Mutations in a minibinder against a DUF424 domain-containing protein

The target was a DUF424 domain-containing protein from Nanoarchaeota.

Target sequence (possibly a single domain): MIFLKKIESKDGLILILCDKDLYGKEFSEGEVVISINDFYIGEEVNEVEPSILEEAIMINAIGKEAIDILIKNSILKDDDIGEIRYVKGVPYIFIVKDEV

Starting binder: DEEEEEFKEEIRKILEELLEEAEENNYPKYLVKALKIAIRNVTPDAIEFIIQIIKMSEAFNKAKEKLIEAYKKLKKAQ

Predicted structure:
């Protein structure tokens, strides 16, 4: 179960996927902080429509379930696993679609 | 409205300074893109998003407090 938050902007759709179980928790390591406050509350889902994942210009995923959804939908591929970052064992990643 | 617009302008100015630094120092693409989006879309969600990205990165460690304080003023004005 994850939170799916949609931010619509003049530049396109932004998606934030966050494991529901992380809500209300904070993880820090050095200068890096992940703090899951009310900003991350969104639609509670177990799956995300592939079409919106492909439409989004930027995706932020926090937690194992959120990242597994990106892997299951081929948004994050085997070669991209090295791009996953960790704070206190919590995985997260930023995906940008307008790479040229 | 007038007070809210003043706080949005303060935030936009801070974001523009951060974007200049990011481009000058070749910061990661996701950070530059997020800054550009936030500058063009000074909304609570876009501002909160860029604040979270900065916290999750090692970039702008000194400047993030300035942005967070400006956002607190905007939230109080809403």
């Amino acid at each position: 179960m994850i939170f799916l938050k949609k931010i619509e902007s003049k530049d396109g759709l932004i998606l934030i996927l966050c494991d529901k179980d992380l809500y209300g928790k904070e993880f820090s390591e050095g200068e890096v902080v992940i703090s899951i406050n009310d900003f991350y509350i969104g639609e509670e889902v177990n799956e995300v429509e592939p079409s919106i994942l492909e439409e989004a210009i930027m995706i932020n995923a926090i937690g194992k379930e959120a990242i597994d959804i990106l892997i299951k939908n081929s948004i994050l591929k085997d070669d991209d696993i090295g791009e996953i970052r960790y704070v206190k064992g919590v995985p997260y990643i930023f995906i940008v679609k307008d790479e040229v | 409205d007038e007070e809210e617009e003043e706080f949005k302008e303060e935030i936009r100015k801070i974001l523009e300074e951060l974007l200049e630094e990011a481009e000058e120092n070749n910061y990661p693409k996701y950070l530059v893109k997020a800054l550009k989006i936030a500058i063009r879309n000074v909304t609570p969600d876009a501002i909160e998003f860029i604040i979270q990205i900065i916290k999750m990165s090692e970039a702008f460690n000194k400047a993030k407090e300035k942005l967070i304080e400006a956002y607190k003023k905007l939230k109080k004005a809403q």

All structures and binding effects here were computed rather than measured, and they may be mistaken.

Step 1. On this prediction, K29A, E48D and F49L would make binding weaker. The binder's F49, on helix 3, had lain against target I7, I14, I16, F39, M58 and N60, whereas leucine reached only I14 and F39. The shorter D48 still touched target F39 but lost the hydrogen bond to N37, and binder position 29 had no lasting contact either way. An underfilled hydrophobic patch seemed the likeliest cause, though no mutation was tested alone. The starting design remained the running best.

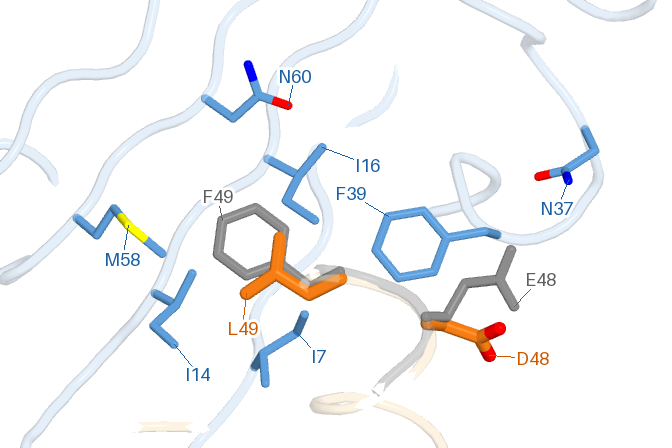
F49L and E48D near target I7, I14, N37 and F39, with old side chains gray, new ones orange and target residues blue. In every panel, a dashed line is a polar contact in that particular model; a bond that most other predictions lack is treated as absent in the text.

Step 2. The Y27H, K33V and Y71H variant's predicted engagement with the target stayed about level. On binder helix 2, valine at 33 kept the contact with target V96 and exchanged I57 for V100, while binder K29 settled against V96. Binder positions 27 and 71 stayed off the interface. This looked like an even trade of nonpolar contacts, and nothing was carried forward.

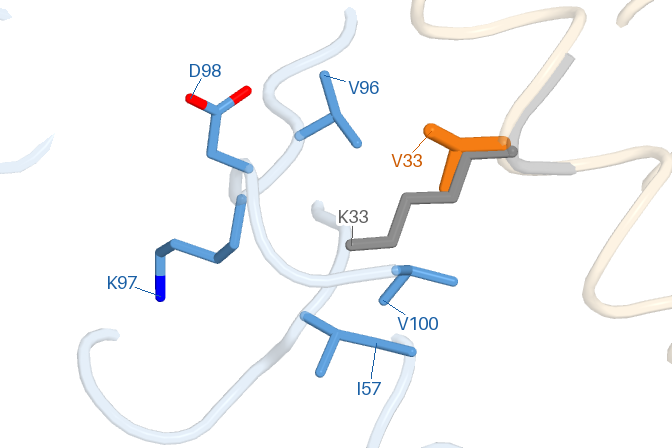
K33V beside target I57, V96 and V100.

Step 3. Looked at R40H and I53V. Predicted call: enhanced binding. The binder's R40 had formed a salt bridge with target D11; histidine hydrogen-bonded to D11 instead and also rested against K10. Binder V53 touched target F94 as isoleucine had. The compact ring may have fitted this target loop better than a long, flexible arginine, but the credit could not be divided. Both mutations entered the running best.

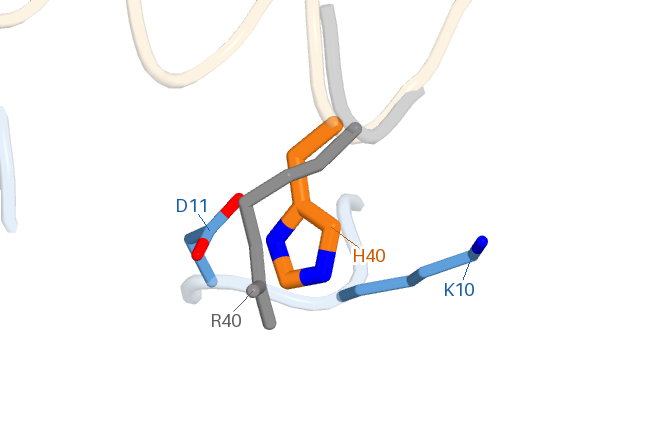
R40H beside target K10 and D11.

Step 4. As modelled, Y30E, A46T and E58G would make binding stronger. The binder's Y30 had leaned on target F94; glutamate kept that contact and added a salt bridge to R85, a plausible source of the gain. Binder T46 grazed target I7, and G58 grazed target E31 and V32. Elsewhere, binder K29 and K33 met target V96 and M58 respectively, and binder M56 gained a backbone hydrogen bond with target V33. Binder A34 and N61 stopped packing against target M58 and E31. All three mutations were kept, their separate effects unknown.

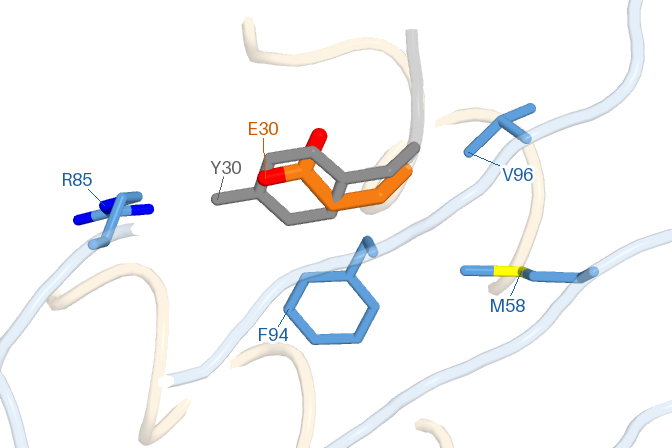
Y30E among target M58, R85, F94 and V96.

Step 5. With M56Q and F60L, predicted engagement likely remained steady. The binder's M56 had nestled among target I34, I62, Y92 and F94. Glutamine gave up packing with I62 and Y92 and the backbone bond to target V33, but hydrogen-bonded to target Y40 and N60, so polar bonds may have offset lost hydrophobic contact. Binder position 60 made no lasting contact. The running best was unchanged.

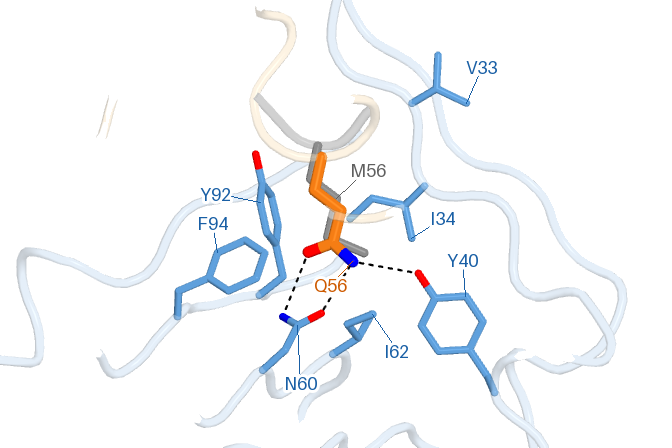
M56Q among target I34, Y40, N60, I62, Y92 and F94.

Step 6. Looked at L15A and S57N. Predicted call: reduced binding. Binder S57 had only brushed target V32, and asparagine found a hydrogen bond to R85. However, binder F49 lost target I7, and M56 lost its backbone bond to target V33. Binder L15 lay off the interface on helix 1, where alanine may have loosened the binder's own fold. Neither mutation was kept.

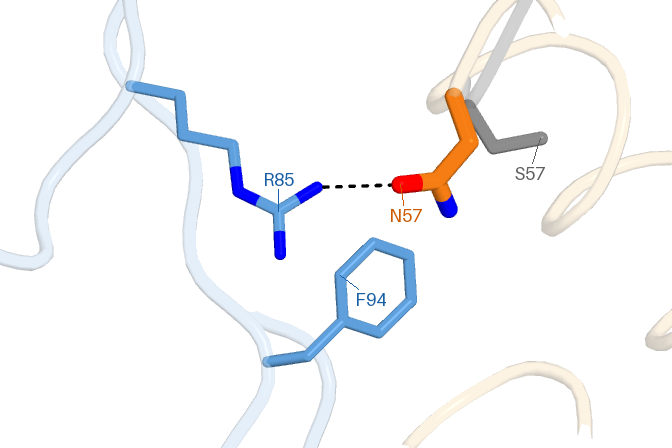
S57N beside target R85 and F94.

Step 7. On this prediction, E30D and E48D would weaken binding. Each acid became one carbon shorter yet kept its partners: target R85 and F94 for D30, and target F39 for D48. Binder K29 and K33 lost target V96 and M58 respectively, while binder A34 and F49 gained target M58 and F94. The contacts gave no clear explanation, and the running best stood.

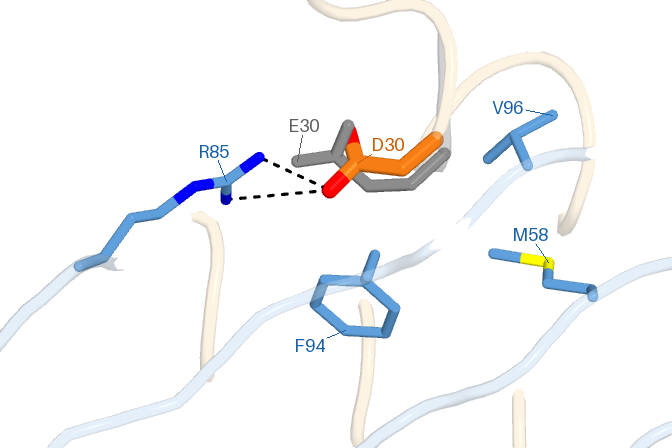
E30D near target M58, R85, F94 and V96.

Step 8. The A34D, S57L and N61T variant's computed engagement faded. Binder A34 had scarcely reached target M58, and aspartate pressed a charge against that nonpolar side chain, probably at a cost in lost hydration. Binder L57 picked up target F94, but T61 lost the hydrogen bond asparagine had made to target E31. Any of the three could have contributed, and all were dropped.

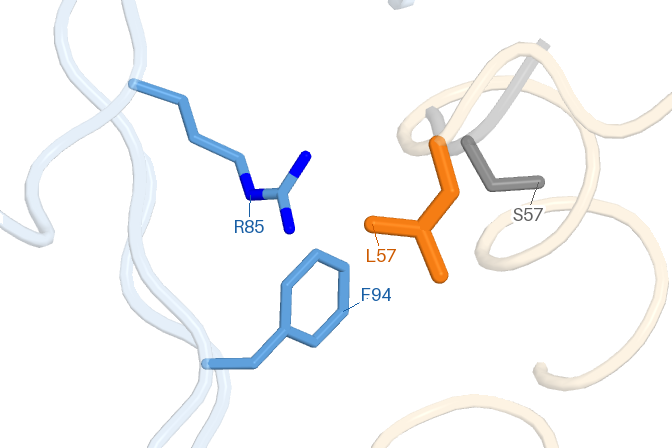
S57L beside target R85 and F94.

Step 9. Looked at E24K and M56Q. Predicted call: little effect on binding. Binder Q56 again hydrogen-bonded to target Y40 and N60, this time keeping I34 and Y92 while losing I62, F94 and the backbone bond to V33. The charge reversal at binder position 24 lay away from the target. The exchange again appeared balanced, and the running best stayed.

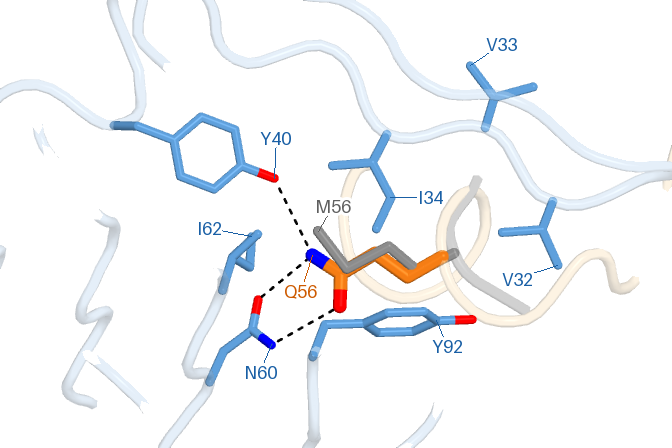
M56Q among target I34, Y40, N60, I62 and Y92.

Step 10. As modelled, E30F and A34L would make binding weaker. Binder F30 spread over target M58, I59, F94 and I95 but could not keep the salt bridge to R85. Binder L34 pressed on target M58, while binder K33 and I37 lost target I57 and K29 lost target V96. The lost charge pair, or bulk displacing helix 2, may have outweighed the extra hydrophobic contact. The pair was set aside.

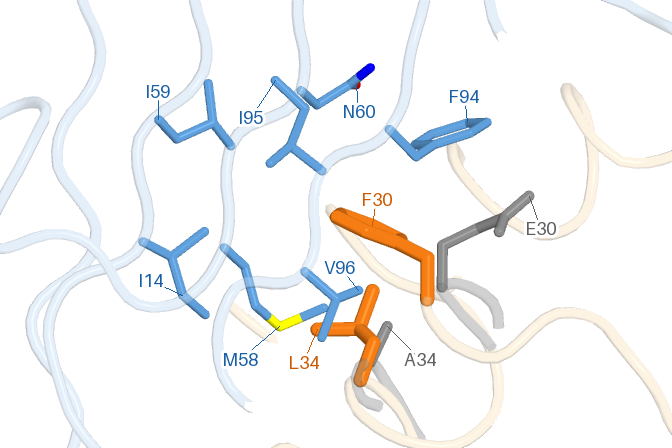
E30F and A34L near target M58, I59, F94 and I95.

Step 11. The I37V and Q52M variant's predicted engagement declined. Binder I37 had sat against target I14 and I57, which the smaller valine only skimmed. Binder M52 stayed on target F39 and Y40 but lacked glutamine's hydrogen bond to Y40, and binder M56 lost its backbone bonds to target V33 and Y92. Both looser packing and missing hydrogen bonds were plausible causes. The running best held.

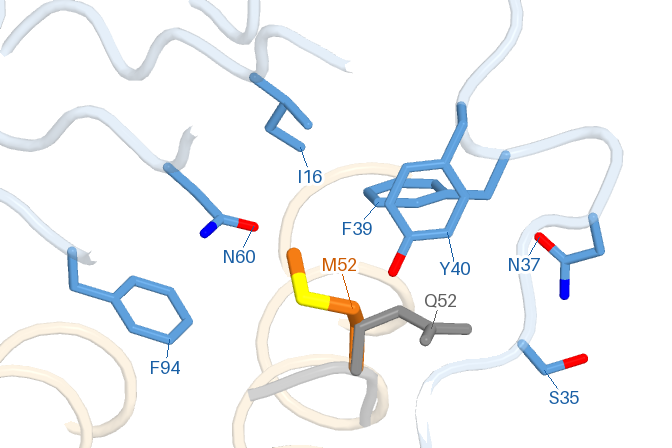
Q52M near target N37, F39 and Y40.

Step 12. Looked at E48W and M56F. Predicted call: greatly reduced binding. Binder W48 touched only target F39, as glutamate had. Binder F56 kept methionine's hydrophobic neighbours but lost the backbone bonds to target V33 and Y92. The salt bridges from binder K29 to target D98 and binder E30 to target R85 also disappeared. One or both rigid rings may have kept the binder from seating closely, and neither was retained.

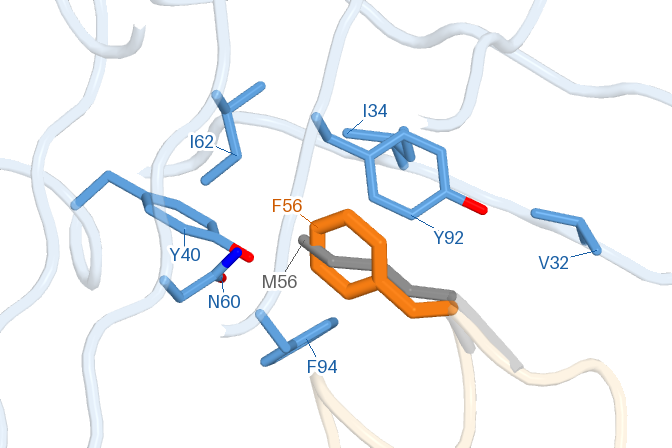
M56F among target I34, I62, Y92 and F94.

Step 13. On this prediction, K33V and S57N would strengthen binding. Binder K33 had touched target I57, M58 and V96, of which valine kept only V96. Binder N57 replaced serine's faint contact with target V32 by a hydrogen bond to R85, this time without the losses seen in step 6. That bond was a plausible contributor, which cast suspicion on L15A in the earlier step, though valine's share here remained unknown. Both mutations joined the running best.

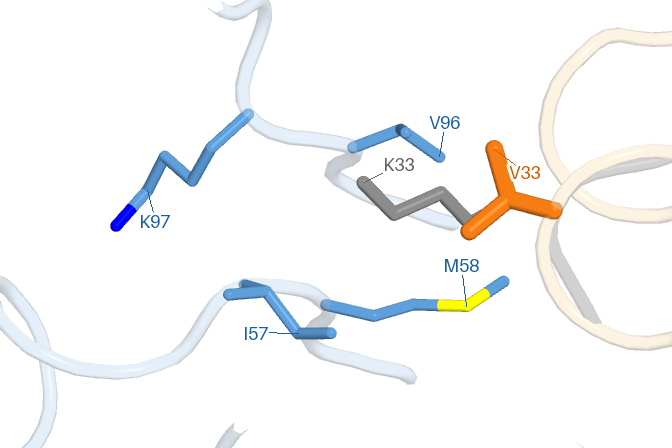
K33V beside target I57, M58 and V96.

Step 14. With E24K and M56Q on the new running best, modelled engagement likely held steady. Binder Q56 traded methionine's packing against target Y40 and I62 for hydrogen bonds to Y40 and N60, retaining I34, Y92 and F94. Binder K24 stayed clear of the target. The pocket seemed to tolerate either flexible, unbranched chain, and the mutations were not adopted.

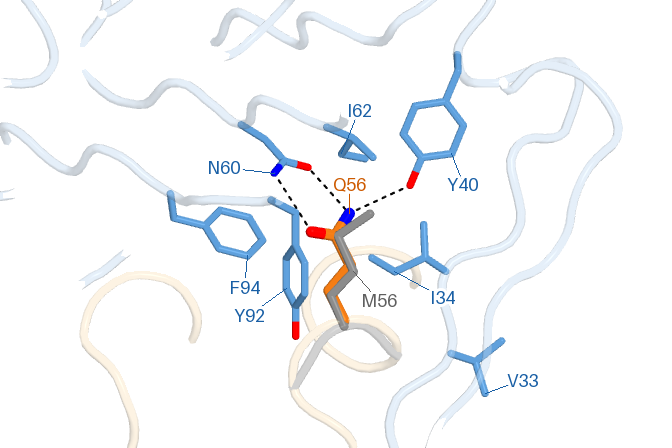
M56Q near target Y40, N60, I62 and F94.

Step 15. Looked at R12K, E20K and M56Q. Predicted call: essentially unchanged binding. Binder positions 12 and 20, on helix 1, had no lasting target contact before or after. Binder Q56 repeated its exchange, losing target I62 and bonding to Y40 and N60, apparently with no net gain. The running best remained.

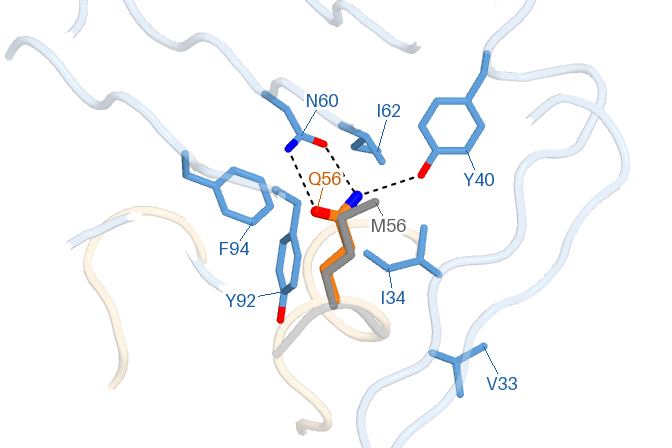
M56Q with target I34, Y40, N60 and Y92.

Step 16. As computed, M56Q and F60L would make binding weaker. Binder Q56 made the same contacts as in steps 14 and 15, and binder position 60 remained off the target. This pair had been about neutral in step 5, on the earlier running best, and the contacts did not explain the difference. It was not carried forward.

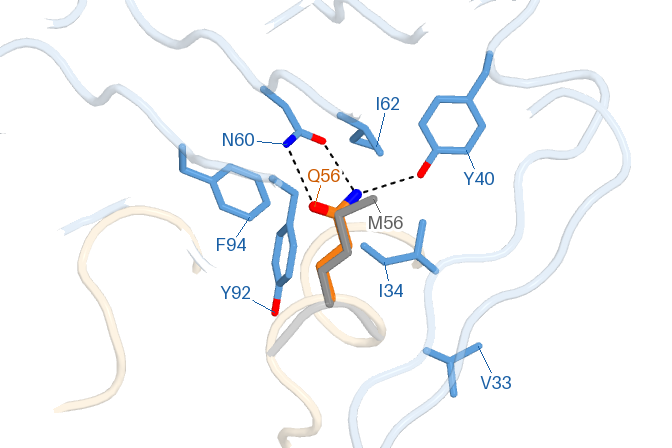
M56Q beside target Y40, N60, Y92 and F94.

Step 17. The E2N, E5R and M56Q variant's predicted engagement faded. Binder Q56 bonded to target Y40 and N60 but lost I34 as well as I62. Binder I37 left target D11, while F49 gained target F94. Thinner packing may have mattered, as may indirect effects from binder positions 2 and 5, which lay off the interface. The running best was retained.

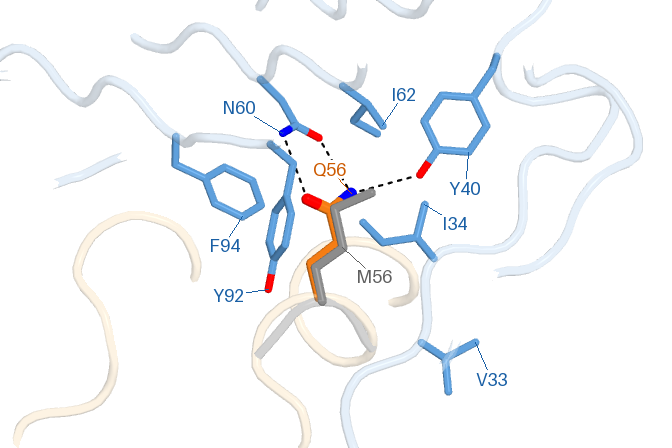
M56Q near target I34, Y40, N60 and I62.

Step 18. Looked at H40F, D45K and G58E. Predicted call: sharply reduced binding. Binder H40 had hydrogen-bonded to target K10 and D11, which phenylalanine merely grazed. Binder D45 had formed a salt bridge with target K5; lysine reached the backbone of target K6 but put like charges together. Binder E58 lay against the acidic target E31 and its neighbour V32. Lost polar bonds and charge repulsion probably combined, and all three mutations were dropped.

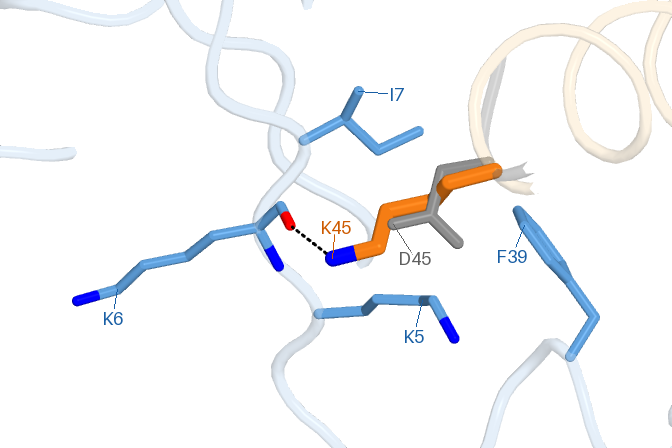
D45K beside target K5, K6, I7 and F39.

Step 19. On this prediction, K29N and K55F would leave binding about the same. Binder F55 kept lysine's packing and backbone hydrogen bond with target V33, as expected of a bond that does not use the side chain. Binder N29 lost the salt bridge to target D98 and only brushed V96, and binder N61 lost its bond to target E31. These contacts seemed dispensable here, unless F55 compensated. Neither mutation was kept.

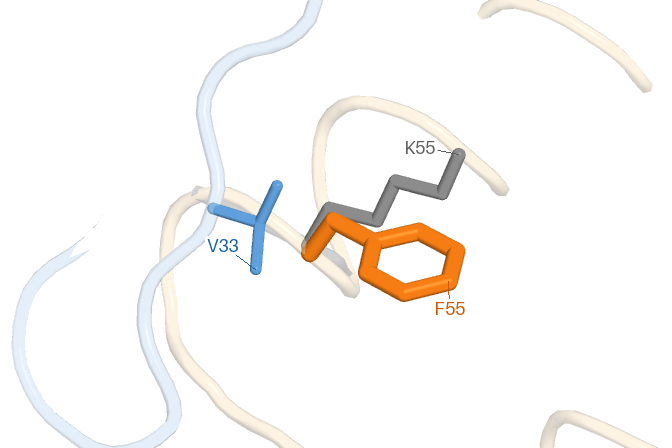
K55F beside target V33.

The best design overall came from step 13. It carried Y30E, K33V, R40H, A46T, I53V, S57N and E58G, had a confidently modelled interface, and was predicted to be far better than the start.

Final binder: DEEEEEFKEEIRKILEELLEEAEENNYPKELVVALKIAIHNVTPDTIEFIIQVIKMNGAFNKAKEKLIEAYKKLKKAQ

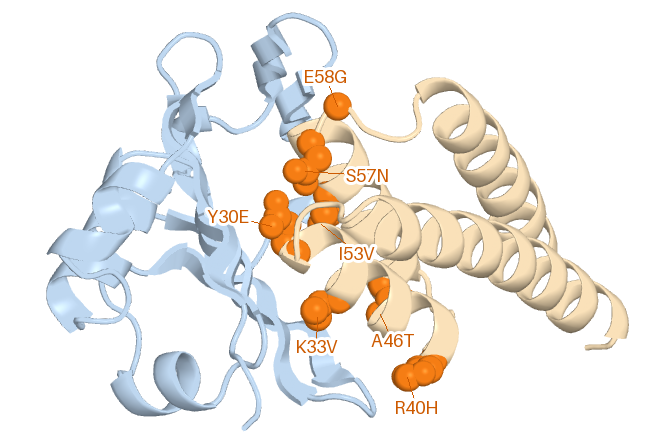
The final complex, with the target pale blue, the binder pale orange and side chains that differ from the start as orange spheres.

For this target, the predictions favored a hydrophobic centre on binder helix 3. An aromatic F49 covered target I7, I14, I16, F39 and M58, a small V53 met target F94, and a flexible M56 fitted among target I34, Y40, I62, Y92 and F94. Glutamine at 56 was often tolerated but never part of an improvement. On helix 2, the favored design placed I37 against target I14 and I57, and valine at 33 against target V96.

Around that centre, the predictions favored matched polar partners: binder E30 and N57 for target R85, binder H40 and N41 for target K10 and D11, binder D45 for target K5, and binder Q52 for target Y40. Binder position 55 bonded through its backbone and accepted lysine or phenylalanine.

The changes to avoid were inferred from combined mutations. The predictions disfavored designs that shortened binder L15, E30, I37, E48 or F49, put charge or bulk at 34, or removed the polar group at 30 or 52. The largest predicted losses came with aromatic rings at 48 and 56, and with a nonpolar residue at 40 alongside charges at 45 and 58 that faced like charges on the target.